# Antibody Fv variants against an Asp23/Gls24 family protein

The target was an Asp23/Gls24 family envelope stress response protein from Nocardiopsis.

Target sequence: MNPSRGSSEADASRPDGGAGSADASTGAEEGHRRERTAREIADRVRGLSDVADLSAGAFRTITTFTPGDRIEGVAVREDDVAIGVVLRCGRPIPEVAAEIRALVAPMAPGRRVDVSVEDVVADVPDRA

Starting Fv, heavy (HC) and light (LC) chains each numbered sequentially: VH: EVQLVESGGGLIQPGGSLRLSCAASGFIFYIASFSWVRQAPGKGLEWVSVIDSYGNTLYADSVKGRFTISRDNSKNTLYLQMSSLRAEDTAVYYCARDLKVRLIYWGQGTMVTVSS VL: DIQMTQSPFTLSASVGDRVTITCRASQSIGNYLNWYQQKPGKAPKLLIYAASSLYSGVPSRFSGSESGTDFTLTISSLQPEDFATYYCQQTEDNSPTFGQGTKVEIK

A model of the two together, with the target as the first chain:
């Protein structure tokens, strides 16, 4: 619990071997890393033709919170990544979910990937 | 095409019970979330309850403890069990397909009147 | 609960008019706001979600915007089929509350 250590004006009075200020900085760095990971995952998953949209779920549990914003449909946690999606009707749901897991797994190494299908919608011709 | 058809409305005395049904077709029912919304005569919309595909539920404070939302995926049917009914529960009750807290398809509604 | 205050309650307008309806949230709700249209004797239908995104099939004369806790639905040129009651709905929390409604009537 070292939120205020380590700047020159507010610097720690002793050399910081990276643990003190780095602990507070490491927490901020981990938050930024999780945010970047969540945005990249969201962009990649949203780009799949079988995915109509991302979804935080009915109770908004699949969300990454950022300062002044939130990333719906991706939650990067310590041991897992949860992804909520709305799929287009067509292909078998288990097949599409497996493809999403495979796509996301290398983006979050060391985490298991949980895909939640929140709805299936008919073809929405936004691009026609 | 997506259809939602409510039924089971009617006249009931205060303190009575009534079960509303919402029959759904034209989409994959078991994966979808659903809400009930009501509208008292001449008044605005009031959200009542939601159920997700896993069976998790939420209720407005005005109905909590008296109303129960449920679903039967084998019958593609949504239910609202209403108990301890009061005059202020008088309304048209709509079922709606709830996609990301957007009520994208609505039924035509069923009227519930609670009166002596 | 987050309270949604709509204004005006009633608005008289002519075909071709630009119509603006306002909804104010009692606290910050981000862009988690939907707009619905309801004609007499019919169920509501979704017009706008996420404050400004047009739902599929909704004419482009409808638009939504936000500034802080104030949200605006605009109809750029009112058509005969647009005489209806309009509701906002906040969707930020687990108690998605509606505004009281704004009835748009023929002048």

All structures and effects were computed, and none was confirmed by experiment.

## 1. HC position 33

With S to F at position 33 in CDR-H1, the binder was predicted to grip the target far worse than the starting design. HC S33 had only grazed target A58, and the variant gave no reliable pose. A phenyl ring may have been too large here.

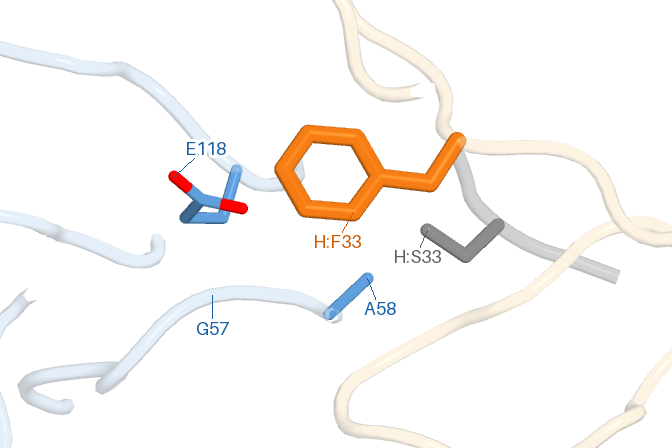
HC S to F at position 33 near target G57, A58 and E118, with the old side chain gray, the new one orange and target residues blue. In every panel, a dashed line is a polar contact in that particular model; the description keeps to bonds found in a majority of the models.

## 2. HC position 101

The V to H mutation at position 101 in CDR-H3 was predicted to leave the binder better able to bind. HC V101 had scarcely reached target R60, whereas H101 packed against A58 and R60 and hydrogen-bonded to R60 and the A58 backbone. The imidazole probably suited this loop by adding both reach and polar atoms. This became the working design.

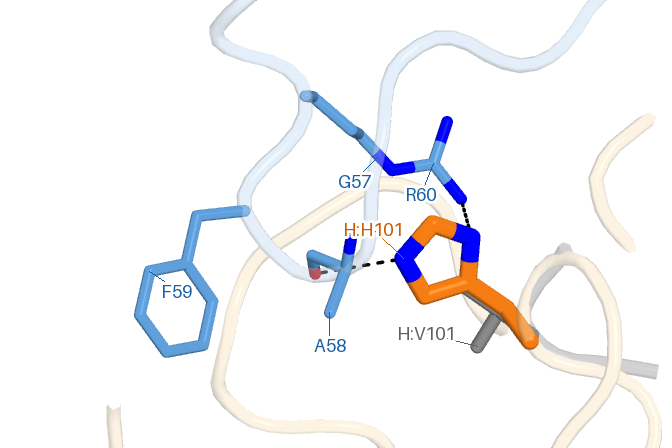
HC V to H at position 101, with target G57, A58, F59 and R60.

## 3. HC position 32

For A to H at position 32 in CDR-H1, affinity was estimated to be far below that of the working design. HC A32 had lightly touched target E118 and D119. The variant could not be placed reliably, perhaps because the ring crowded the loop, and was discarded.

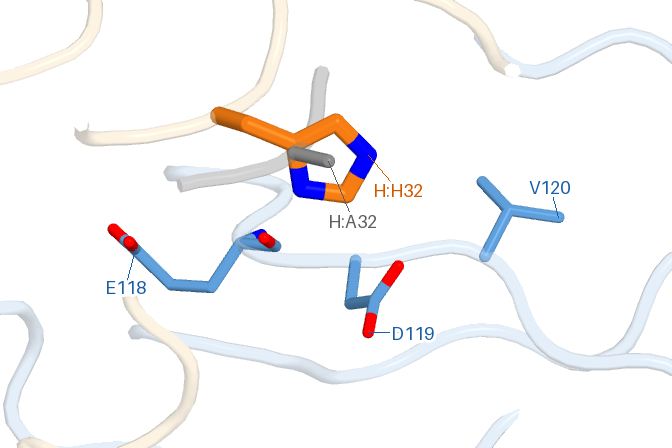
HC A to H at position 32, with target E118, D119 and V120.

## 4. HC position 57

With T to I at position 57 in CDR-H2, the modelled grip was much weaker. HC T57 had only brushed target F59, and no dependable pose emerged for I57. So marginal a contact did not explain the loss, although the loop may have needed a small or hydroxyl-bearing residue.

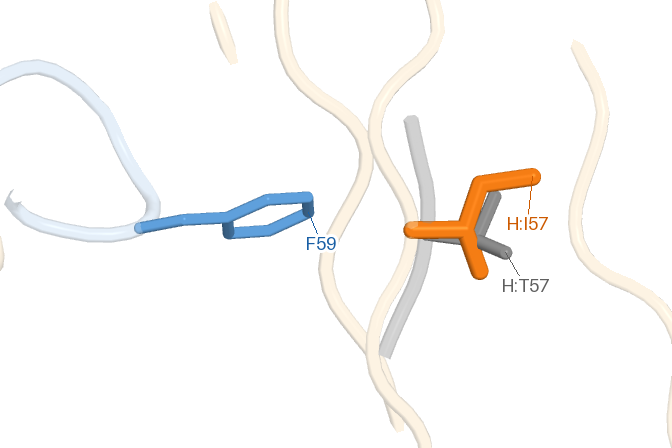
HC T to I at position 57, overlaid on the earlier pose beside target F59.

## 5. HC position 58

The L to T mutation at position 58 in CDR-H2 was expected to leave the binder far less able to bind. HC L58 had packed against target F59, which T58 hardly reached. Although LC E92 gained a backbone hydrogen bond to target R60, the shorter side chain probably left the F59 ring poorly covered.

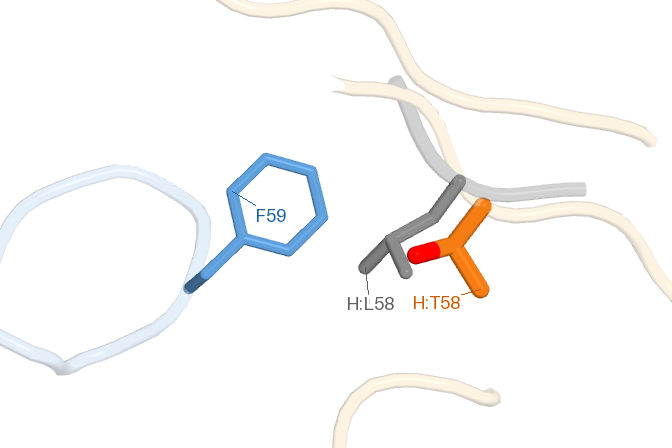
HC L to T at position 58, with target F59.

## 6. HC positions 33 and 54

For S to R at position 33 together with Y to F at position 54, estimated affinity was far lower. HC S33 had grazed target A58, and HC Y54, in CDR-H2, had hydrogen-bonded to target S116 through a hydroxyl that phenylalanine lacks. No reliable pose was obtained. The mutations were not separated, but the result resembled design 1, consistent with little room at position 33.

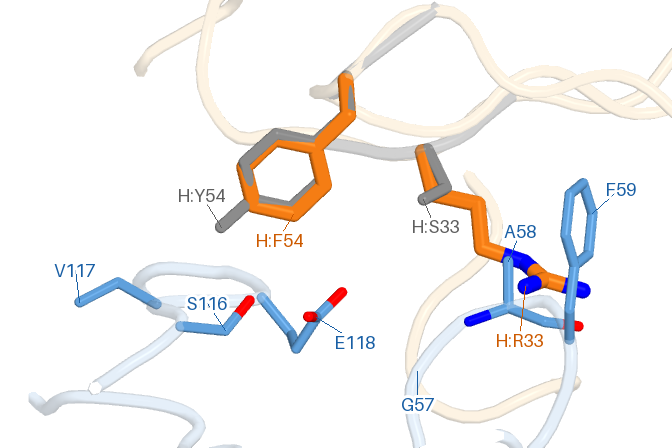
HC S to R at position 33 and Y to F at position 54, overlaid on the earlier pose near target A58, F59 and S116.

## 7. HC position 99

With L to F at position 99 in CDR-H3, the binder was predicted to hold the target far less well. HC L99 had packed against target V86 and D119, while the variant had no convincing pose. The site may have fitted a flexible aliphatic side chain but not a broad, rigid ring.

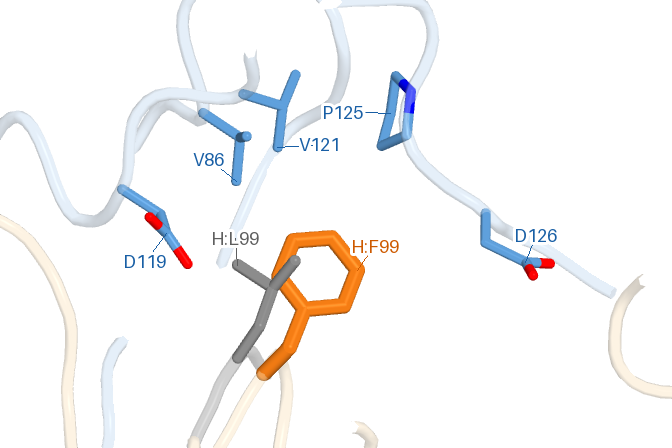
HC L to F at position 99, with target V86, D119 and V121.

## 8. HC positions 52 and 99

Combining D to Q at position 52 with L to F at position 99 left the binder much less able to bind in the prediction. HC D52, in CDR-H2, had lightly touched target A58 and F59, and HC L99 had rested on V86 and D119. The pose was again uncertain. Since F99 alone had done the same, the effect of Q52 remained unknown.

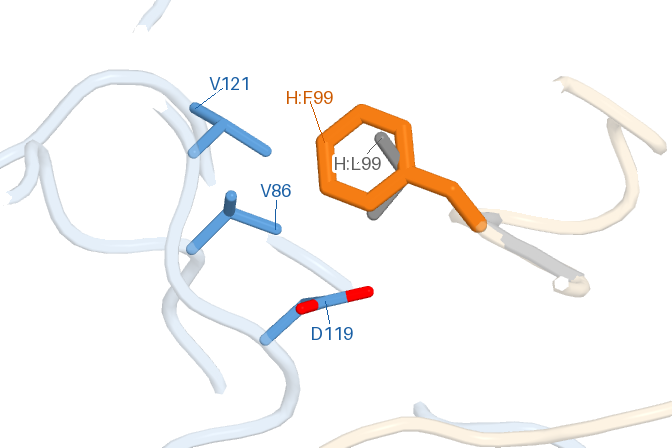
HC L to F at position 99, overlaid on the earlier pose with target V86, D119 and V121.

## 9. LC position 32

For Y to E at position 32 in CDR-L1, computed affinity fell far below that of the working design. LC Y32 had both packed against and hydrogen-bonded to target R70 and E72. The variant lacked a trustworthy pose. Glutamate might have paired with R70, but it removed the ring and could have repelled target E72.

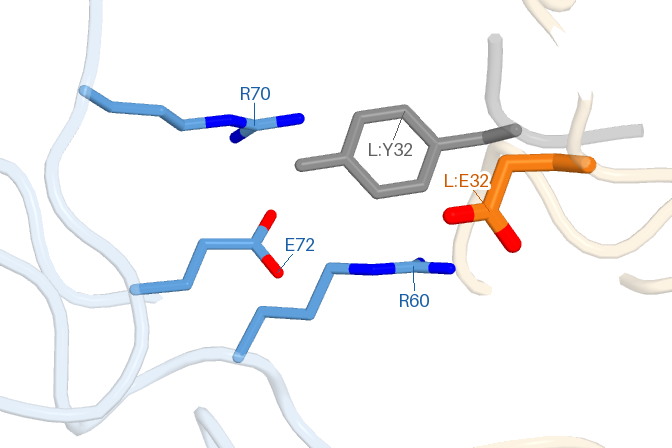
LC Y to E at position 32, with target R60, R70 and E72.

## 10. LC position 32

With Y to I at position 32, the predicted grip was far weaker. Isoleucine could not reproduce the hydrogen bonds of LC Y32 to target R70 and E72, and no reliable pose resulted. Together with design 9, this suggested that neither charge nor hydrophobicity could replace a ring with a polar tip.

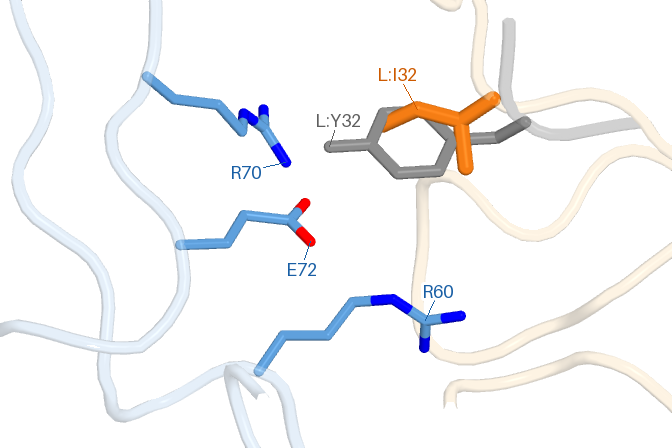
LC Y to I at position 32, with target R60, R70 and E72.

## 11. HC position 58

The L to E mutation at position 58 was predicted to leave the binder better able to bind, and it entered the working design. Like leucine, HC E58 packed against target F59, and HC V50 now did so too. Glutamate's methylenes plausibly supplied the reach that threonine lacked. LC E92 gained a backbone hydrogen bond to target R60, but this had also appeared in design 5 and was unlikely to explain the gain alone.

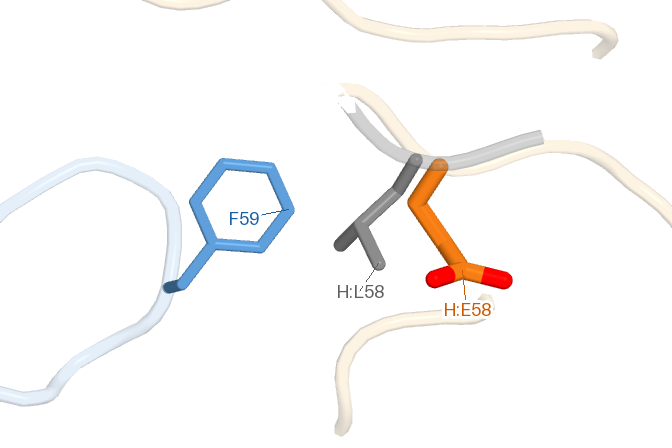
HC L to E at position 58, with target F59.

## 12. HC positions 31 and 57

For I to Y at position 31 with T to S at position 57, estimated affinity was higher, and both mutations were carried forward. In CDR-H1, HC Y31 kept the packing of I31 against target V117, D119 and V120 and also reached I93 in a helix. HC S57, like T57, only brushed target F59. Wider coverage of a mostly hydrophobic patch was a plausible cause, although neither mutation was tested alone.

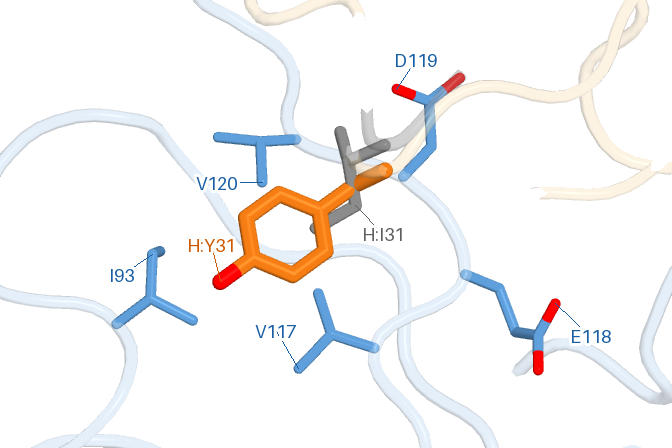
HC I to Y at position 31, with target I93, V117, D119 and V120.

## 13. HC position 54

With Y to L at position 54, the binder was predicted to grip about as well as the working design, which was retained. HC Y54 had hydrogen-bonded to target S116, whereas L54 made no persistent contact. That bond therefore appeared to contribute little.

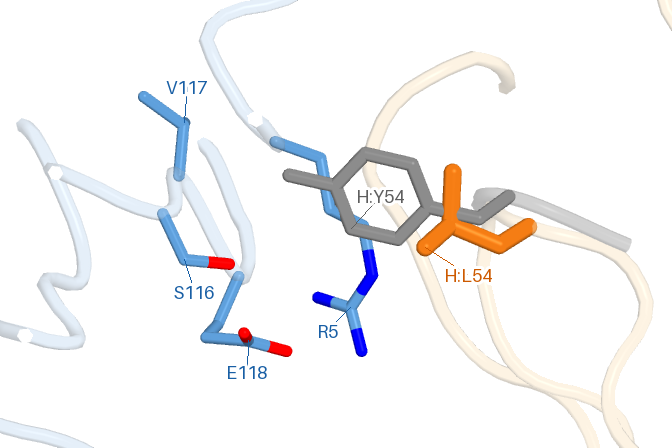
HC Y to L at position 54, with target S116, V117 and E118.

## 14. LC position 94

The N to Q mutation at position 94 in CDR-L3 left predicted binding about the same and was not adopted. In the working design, LC N94 only skimmed target A58 and F59. The longer Q94 packed against F59 and hydrogen-bonded to its backbone. The contacts did not explain why this brought no clear gain.

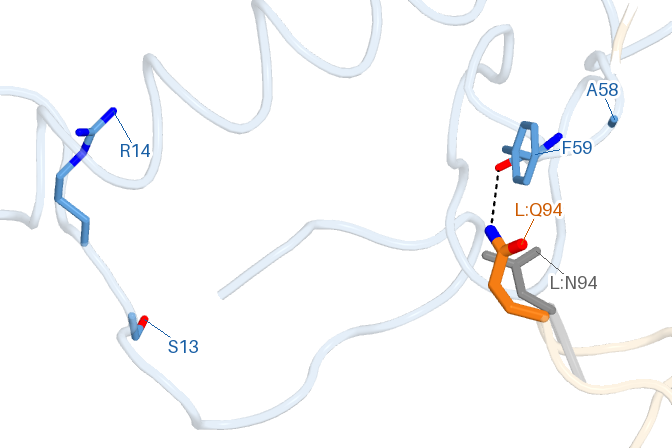
LC N to Q at position 94, with target A58 and F59.

## 15. HC positions 31 and 54

For Y to R at position 31 with Y to F at position 54, affinity was estimated to be far lower, and both were discarded. HC R31 still packed against target I93, V117, D119 and V120. HC F54 lost the S116 hydrogen bond and only grazed S116, V117 and E118, while HC L99 gained packing against target V121. Because design 13 had tolerated losing that bond, a charge on the mostly hydrophobic patch was a possible cause, but an effect of F54 could not be excluded.

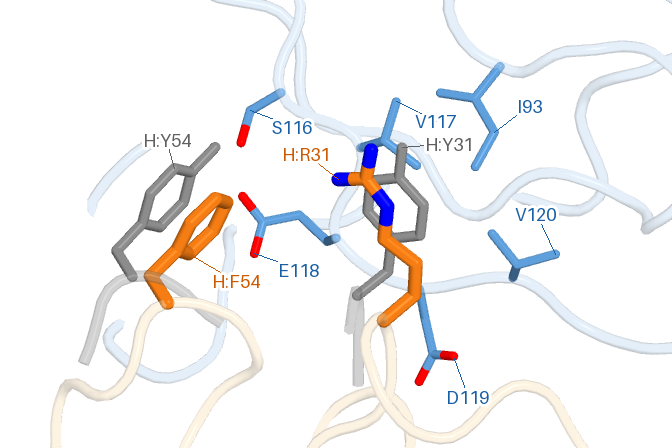
HC Y to R at position 31 and Y to F at position 54, with target I93, S116, V117, D119 and V120.

## Final design and target preferences

Design 12 was the best overall, with a confidently modelled interface and predicted binding far better than at the start. It carried four HC mutations: I to Y at position 31, T to S at position 57, L to E at position 58 and V to H at position 101.

Final sequence: VH: EVQLVESGGGLIQPGGSLRLSCAASGFIFYYASFSWVRQAPGKGLEWVSVIDSYGNSEYADSVKGRFTISRDNSKNTLYLQMSSLRAEDTAVYYCARDLKHRLIYWGQGTMVTVSS VL: DIQMTQSPFTLSASVGDRVTITCRASQSIGNYLNWYQQKPGKAPKLLIYAASSLYSGVPSRFSGSESGTDFTLTISSLQPEDFATYYCQQTEDNSPTFGQGTKVEIK

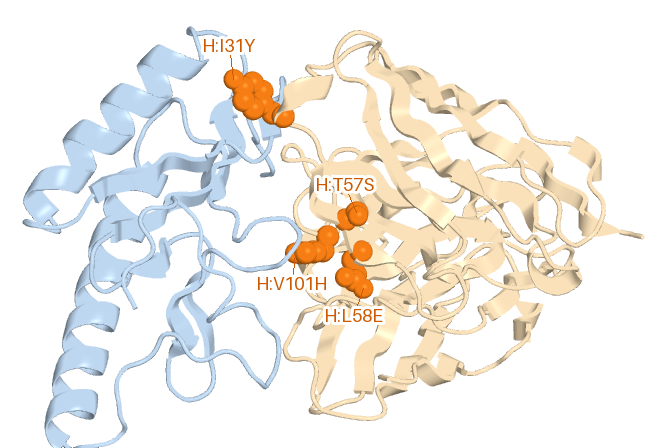
The final complex, with the target pale blue, the binder pale orange and side chains differing from the start as orange spheres.

On the target's A58 to R60 loop, the predictions favored a side chain at HC 58 long enough to pack against F59, alongside HC V50, D52 and N56. They also favored HC H101, which kept its packing against A58 and R60 in the final model, though not its hydrogen bonds. Elsewhere they favored LC Y32 at target R70 and E72, HC L99 at V86 and D119, and HC Y31, tested with S57, across I93, V117, D119 and V120.

Salt bridges from HC R97, HC K100 and LC E92 to target D119, D53 and R70, respectively, were present in both the starting and final models, but those positions were never varied. HC 54 and LC 94 each tolerated a substitution. The predictions argued against bulky residues at HC 32 and 33, isoleucine at HC 57, threonine at HC 58, phenylalanine at HC 99, HC R31 paired with F54, and glutamate or isoleucine in place of LC Y32.